User: What surface does this nanobody cover on its target, the phosphocarrier protein HPr from Secundilactobacillus?

Target: MVSTTVKVIASEGLTGDKVNQLTNELAKYDFTITLAYNGTKTNANSSLGVMSLGVPSGAEIEIGVEGTTEQLESAVQTLIDHQVVAKL

Starting binder: ELQLVESGGGLVQAGGSLTVSCAASGFTFSTHVMGWSRQAPGKERELVAAINSGGRTGYADTVKGRFTISRDNAKNTLYLQMNSLKPEDTAMYYCAAIVPIIVGGKVDFKHYWGQGTQVTVSG

Predicted structure:
């Protein structure tokens, strides 16, 4: 498991349509991706799980992958490209 | 066998309150993420609220401050308290659960829904 911290920039946080967009995009990967916030972790392709984290805009979250640093960077870049997160 | 049975729907006037319930069976309720979705006539189904096993919650912007999701793990029951109801809240409300599965060597999730309970807000 490798991970990094990013800032959520989606204006509604990780709720509503942004959760669906995030889960749809990250489900295209063939490795496990996790999101963590405030001591709670969930699988990134679980829309209910991600919504249940209650992440507001501007919060810092941890993105993790069961895989390589390159896989982590790809997942992070996908979320950056969709304006969900920004690097710290 | 996993079953989700919603109840408590009905007709309510705008500004009113209503609680819907979901009786869950066939899985370990206390360890699963639960939620509510709704579907209004002619619209796509939308996620309304979710609650994880530790009690953390998240809500759609359209219901924040008005709706409260809760769970009673001793009774295997999920609740949605709806206050300050609006005609736009009229929909079939579905209890949802997710179950982890493995697809192609990766963890994925199978979503289950009940048959729904109708909430109609008039006025």
């Amino acid at each position: 498991m490798v991970s990094t911290t990013v800032k959520v920039i989606a204006s509604e946080g990780l709720t509503g349509d942004k959760v669906n967009q995030l889960t749809n995009e990250l489900a295209k990967y063939d490795f496990t991706i996790t999101l963590a916030y405030n001591g709670t972790k969930t699988n990134a392709n679980s829309s209910l799980g991600v919504m249940s984290l209650g992440v507001p805009s501007g919060a810092e979250i941890e993105i993790g992958v069961e895989g390589t640093t390159e896989q982590l960077e790809s997942a992070v870049q996908t979320l950056i490209d969709h304006q969900v997160v920004a690097k710290l | 066998e996993l079953q989700l049975v919603e109840s408590g729907g009905g007709l309510v006037q705008a500004g009113g309150s209503l609680t819907v319930s979901c009786a869950a069976s066939g899985f370990t309720f206390s360890t699963h993420v639960m939620g509510w979705s709704r579907q209004a006539p002619g619209k796509e189904r939308e996620l309304v609220a979710a609650i994880n096993s530790g009690g953390r919650t998240g809500y759609a912007d359209t219901v924040k401050g008005r709706f409260t999701i809760s769970r009673d793990n001793a009774k295997n029951t999920l609740y949605l308290q709806m206050n300050s109801l609006k005609p736009e809240d009229t929909a079939m409300y579905y209890c949802a659960a997710i179950v982890p599965i493995i697809v192609g060597g990766k963890v994925d999730f199978k979503h289950y829904w009940g048959q729904g309970t109708q909430v109609t807000v008039s006025g």

Advisor: It covers a short helical stretch, from HPr's S47 to L53, and the neighboring loops and strands. Target L48 sits in the middle, surrounded by binder V33, L47, A50, I98 and H111. Binder R56 hydrogen-bonds to target T40 and the backbone of Y37 and N38, while binder F109 rests on target N43 and S46. Numbering is sequential along each chain, with no antibody scheme. Every structure and every effect on binding here is a computational prediction, not a measurement.

User: Binder K106, in CDR3, lies against target D30 and F31. What does K106W do?

Advisor: The calculation strongly disfavors it relative to the start, which remains the current lead. No reliable binding position emerges. A rigid indole may fit poorly where flexible lysine fits, and the positive charge beside D30 is lost.

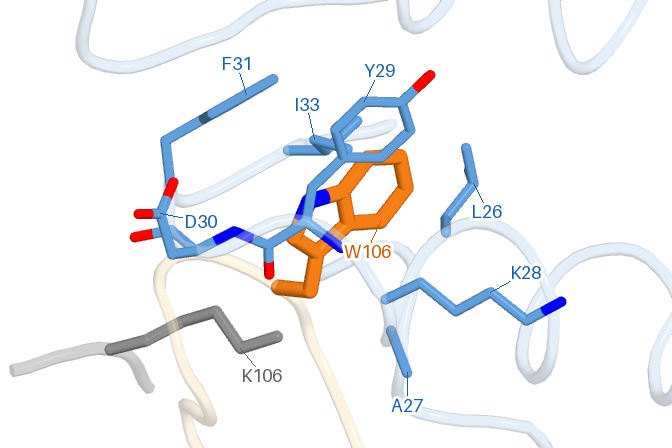
K106W, overlaid on the earlier design's pose near target D30 and F31, with the old side chain gray, the new one orange and target residues blue. Here and below, any dashes link polar atoms that lie close in one sampled model; a bond that most other predictions lack is treated as absent in the text.

User: G58 in the binder's CDR2 grazes target M51 and S52. How about G58V?

Advisor: This design is much less likely to bind, by the model, and has no dependable placement. Glycine probably lets CDR2 approach the helix more closely than a branched side chain allows.

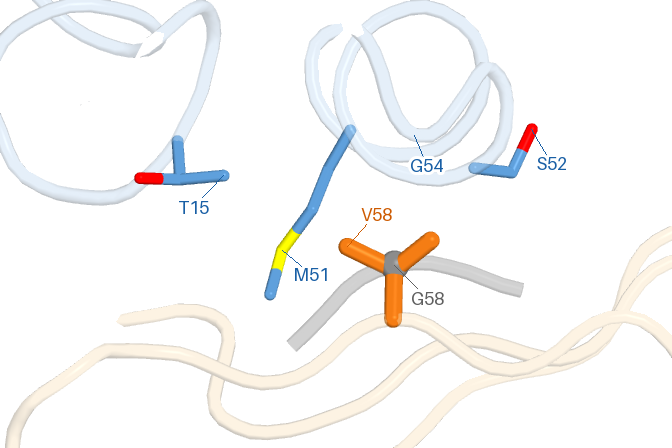
G58V beside target M51, S52 and G54.

User: Also in CDR2, A50 nestles against target L48, M51 and S52. What happens with A50Y?

Advisor: The modelled interaction gets weaker, so the start keeps its place. The arrangement of the complex becomes uncertain, perhaps because a space suited to alanine's methyl group cannot take an aromatic ring.

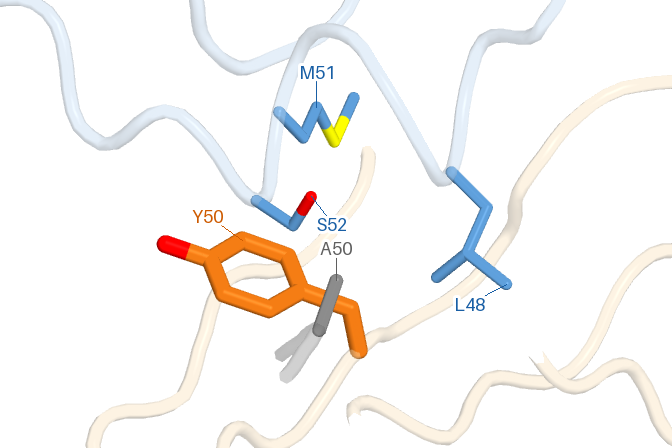
A50Y with target L48, M51 and S52.

User: Binder D108, in CDR3, hydrogen-bonds to target N45. What if D108R reverses its charge?

Advisor: That is favored by the calculation, and this design becomes the current lead. The arginine holds no consistent contact with HPr here, so the contacts don't explain the gain. A positive charge might suit this somewhat acidic target at longer range.

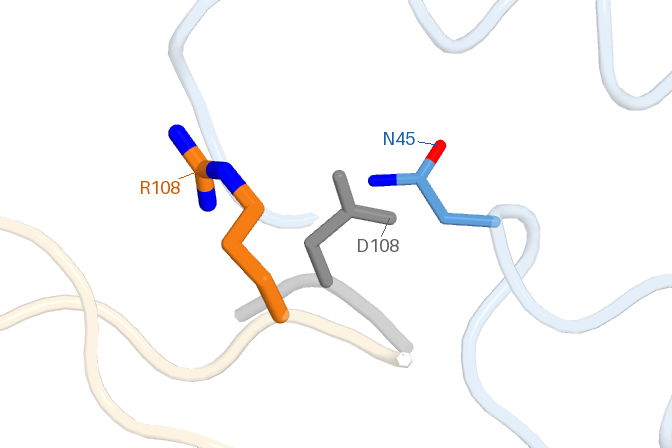
D108R near target N45.

User: With R108 in place, binder G58 lightly touches target M51, S52 and G54. How does G58I fare?

Advisor: It is predicted to destabilize the complex greatly, and the binder cannot be placed with confidence. Like valine, isoleucine branches next to the backbone and probably crowds the end of the helix.

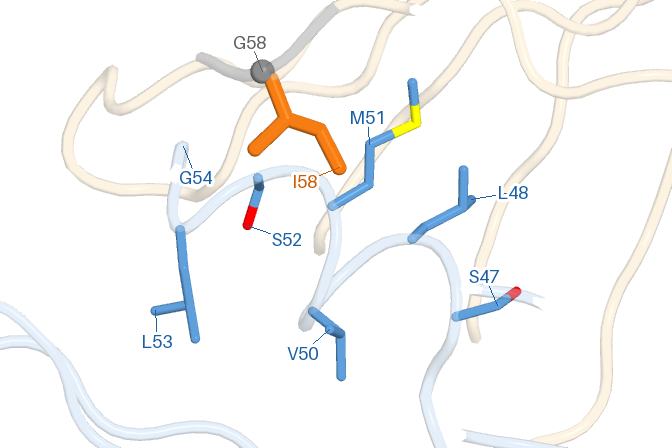
G58I overlaid on the earlier design's pose, near target M51, S52 and G54.

User: And A50Y on this background, where binder A50 still meets target L48, M51 and S52?

Advisor: Against the current lead, it is heavily disfavored by the calculation, again with no trustworthy binding position. The change in CDR3 apparently does nothing to make room for tyrosine, and alanine stays.

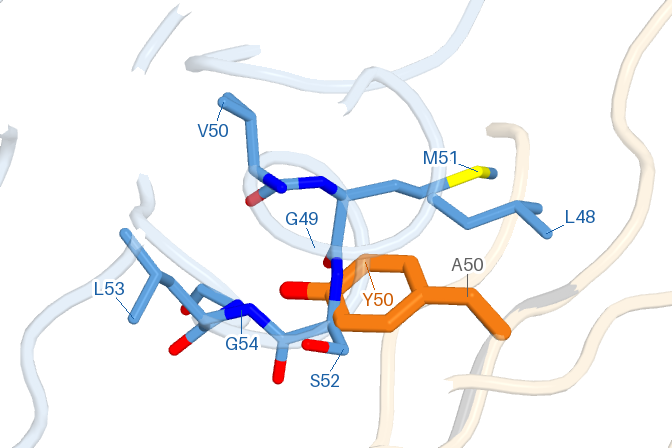
A50Y superimposed on the earlier design's pose, with target L48, M51 and S52.

User: In the current lead, H111 of CDR3 hydrogen-bonds to target S47. What does H111M do?

Advisor: The modelled interaction gets stronger, and M111 joins R108 in the current lead. Methionine gives up the hydrogen bond and lies against target L48. Its flexible, nonpolar chain likely complements that leucine better than a polar imidazole ring does.

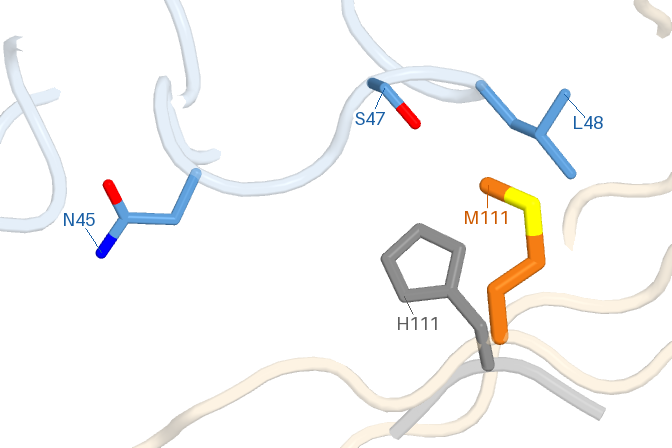
H111M beside target S47 and L48.

User: Binder G35, in CDR1, only brushes target L48. What about G35K?

Advisor: By the model, this design is far less likely to bind, and no clear docking arrangement appears. A long, charged side chain probably has neither room nor a partner among the nonpolar groups around L48. Glycine is kept.

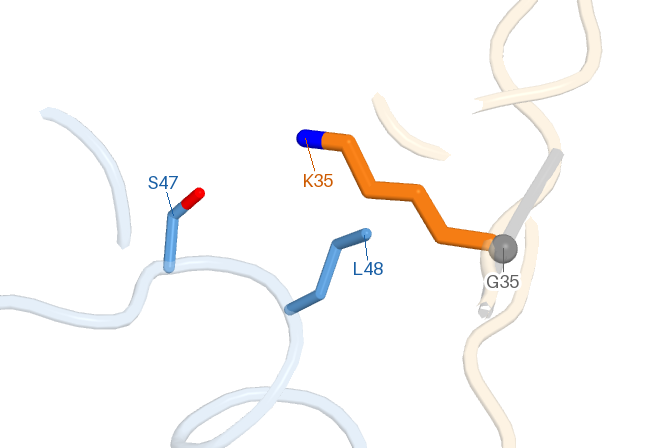
G35K overlaid on the earlier design's pose, near target S47 and L48.

User: A97, at the start of CDR3, also has marginal contact with target L48. How does A97S compare?

Advisor: The prediction is essentially unchanged, so the current lead keeps alanine. Serine touches L48 just as lightly, which suggests that the added hydroxyl fits but finds little to do.

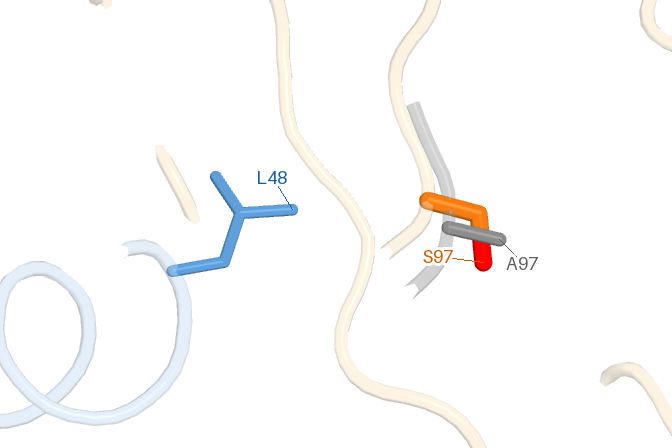
A97S next to target L48.

User: Binder M111 now rests on target L48. What follows from M111S?

Advisor: It is predicted to destabilize the complex, and methionine stays. Serine makes no lasting contact with HPr, and binder I98 also loses its packing against target S46. Position 111 seems to need enough reach to help cover the leucine.

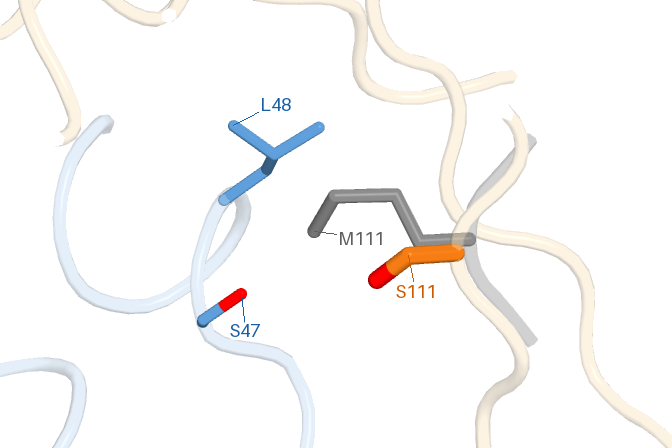
M111S with target S47 and L48.

User: I98 itself, in CDR3, sits against target S46 and L48. What does I98E do?

Advisor: The calculation strongly favors it, and the current lead now carries E98, R108 and M111. Glutamate hydrogen-bonds to target S46 and the backbone of S47 and L48, while also packing against these residues. They lie where a loop turns into the helix. Backbone NH groups in a helix's first turn lack partners within the helix, and that end carries a partial positive charge. The carboxylate probably caps it, which isoleucine cannot do.

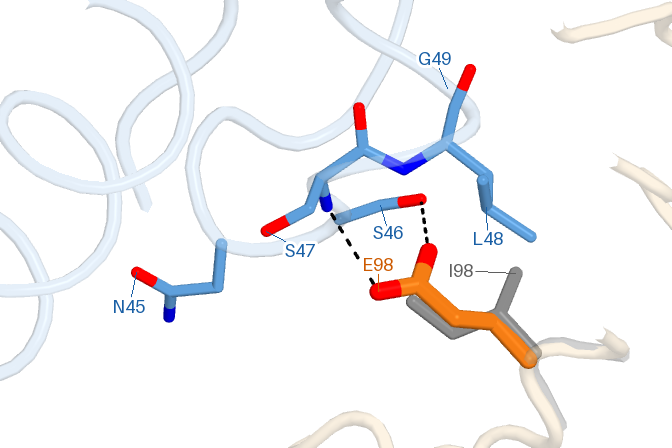
I98E beside target S46, S47, L48 and G49.

User: Back in CDR2, N52 makes only glancing contact with target T40 and S52. What about N52T?

Advisor: The modelled interaction gets much weaker, so asparagine remains. Threonine still brushes target S52 but no longer T40, which binder R56 now packs against. These small shifts don't account for so large a loss. Asparagine may help shape the CDR2 loop.

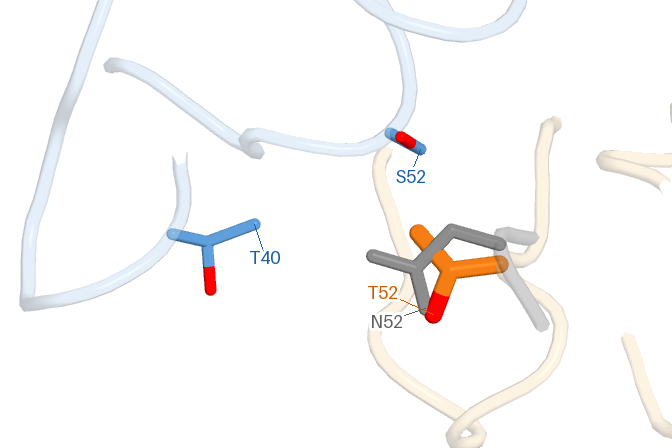
N52T near target T40 and S52.

User: Binder E98 bonds to target S46 and the backbone of S47 and L48. What if E98D shortens it?

Advisor: The design is about as likely to bind, by the model, and E98 is carried forward. Aspartate keeps those hydrogen bonds and packs against S46 and L48, though no longer S47. The carboxylate thus appears to matter more than the exact chain length.

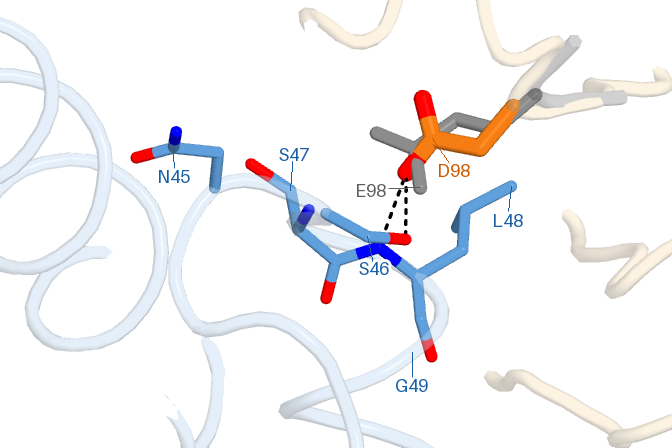
E98D with target S46, S47, L48 and G49.

User: In the current lead, binder K106 leans on target D30. How does K106N fare?

Advisor: The calculation has no real preference, and lysine stays. Asparagine also rests on D30. Nearby, the backbone of binder V107 gains a hydrogen bond to target N45, and binder R108 gains one to the backbone of target Y29, without a net predicted benefit. The charge at 106 looks dispensable, which points to bulk as tryptophan's likelier problem.

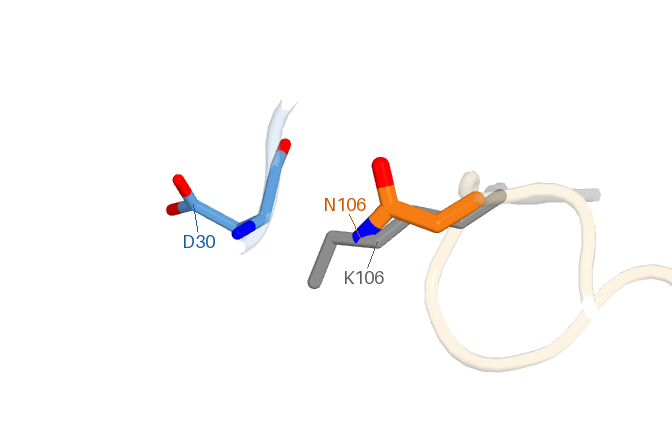
K106N beside target D30.

User: And K106R, at that same contact with target D30?

Advisor: The modelled interaction holds about level, leaving the current lead as it is. Arginine keeps the packing and adds a hydrogen bond to the backbone of D30. At the edge of an interface, such a bond may do little more than replace one to water.

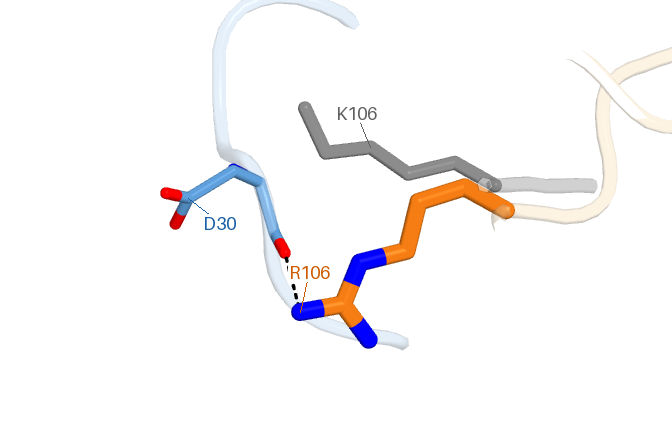
K106R beside target D30.

User: Binder G58 still skims target M51, S52 and G54. What does G58D do?

Advisor: It is sharply disfavored by the calculation, with no reliable position for the binder. Since an acidic side chain fares as poorly as the nonpolar ones, the likely issue is space or backbone shape.

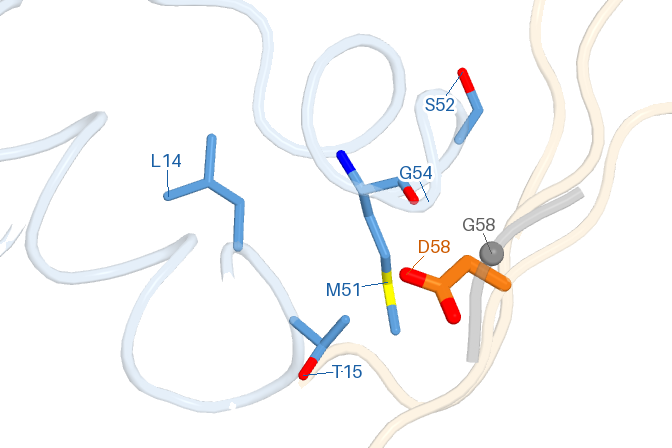
G58D near target T15, M51, S52 and G54.

User: Its CDR2 neighbor T57 has faint contact with target S52, L53 and G54. What about T57D?

Advisor: It is predicted neither to stabilize nor to destabilize the complex appreciably, so threonine is retained. Aspartate just reaches S52 and G54. This side chain probably faces mostly solvent, where a charge is easily accommodated.

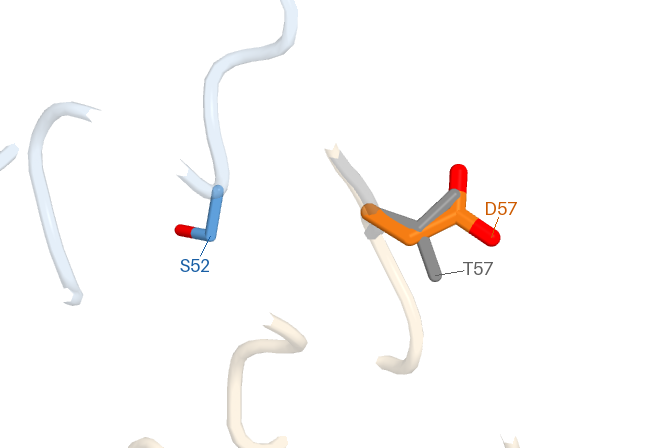
T57D next to target S52.

User: What happens with G58K, where the binder's glycine passes close to target M51, S52 and G54?

Advisor: Binding becomes far less likely, by the model, and the placement is again uncertain. Glycine stays. Nonpolar, negative and positive replacements all fare badly, suggesting that this spot has no room for side chains of their size or needs glycine's backbone freedom.

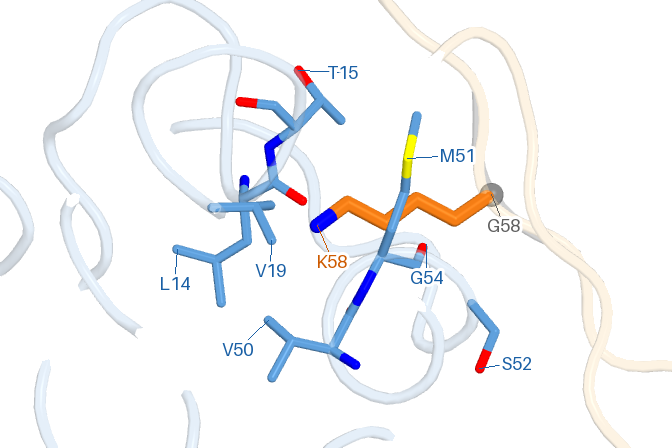
G58K overlaid on the earlier design's pose, near target T15, M51, S52 and G54.

User: Which design ranks highest overall?

Advisor: The one combining I98E, D108R and H111M. The calculation favors it strongly over the start, and its interface is predicted with confidence.

Its sequence: ELQLVESGGGLVQAGGSLTVSCAASGFTFSTHVMGWSRQAPGKERELVAAINSGGRTGYADTVKGRFTISRDNAKNTLYLQMNSLKPEDTAMYYCAAEVPIIVGGKVRFKMYWGQGTQVTVSG

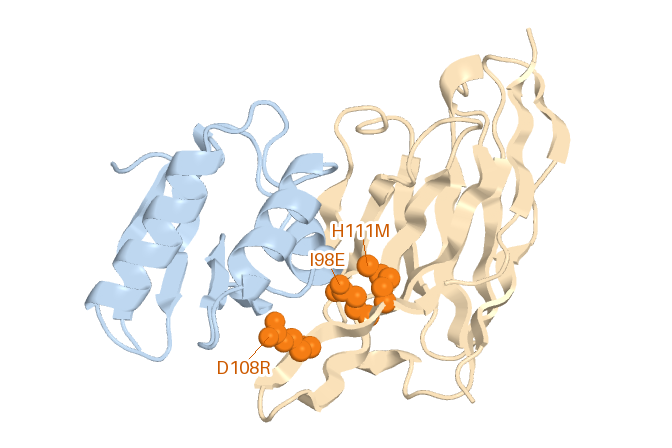
The whole final complex, with HPr pale blue, the binder pale orange and the changed side chains E98, R108 and M111 as orange spheres.

User: What does this target want from a binder?

Advisor: The predictions favor a nonpolar surround for target L48, supplied by binder V33, L47, A50 and M111, together with a carboxylate at binder 98 facing the start of the helix. Glutamate and aspartate serve about equally there. On the flanks, binder R56 hydrogen-bonds to target T40 and the backbone of Y37, N38 and L53, and binder F109 covers target N43, N45 and S46, though no mutation tests either. Arginine is preferred to aspartate at binder 108. It reaches the backbone of target A27 in the final complex, but its advantage first appears without that bond.

The predictions also favor keeping the binder small where it seems to approach the helix most closely, with glycine at 35 and 58 and alanine at 50, and retaining asparagine at 52. They tolerate aspartate at 57, serine at 97, and asparagine or arginine at 106, but argue against tryptophan at 106 and a short polar residue at 111. Avoid assuming that light contact makes a position free to change: binder G35, N52 and G58 hardly touch HPr, yet every replacement tried there carries a large predicted cost.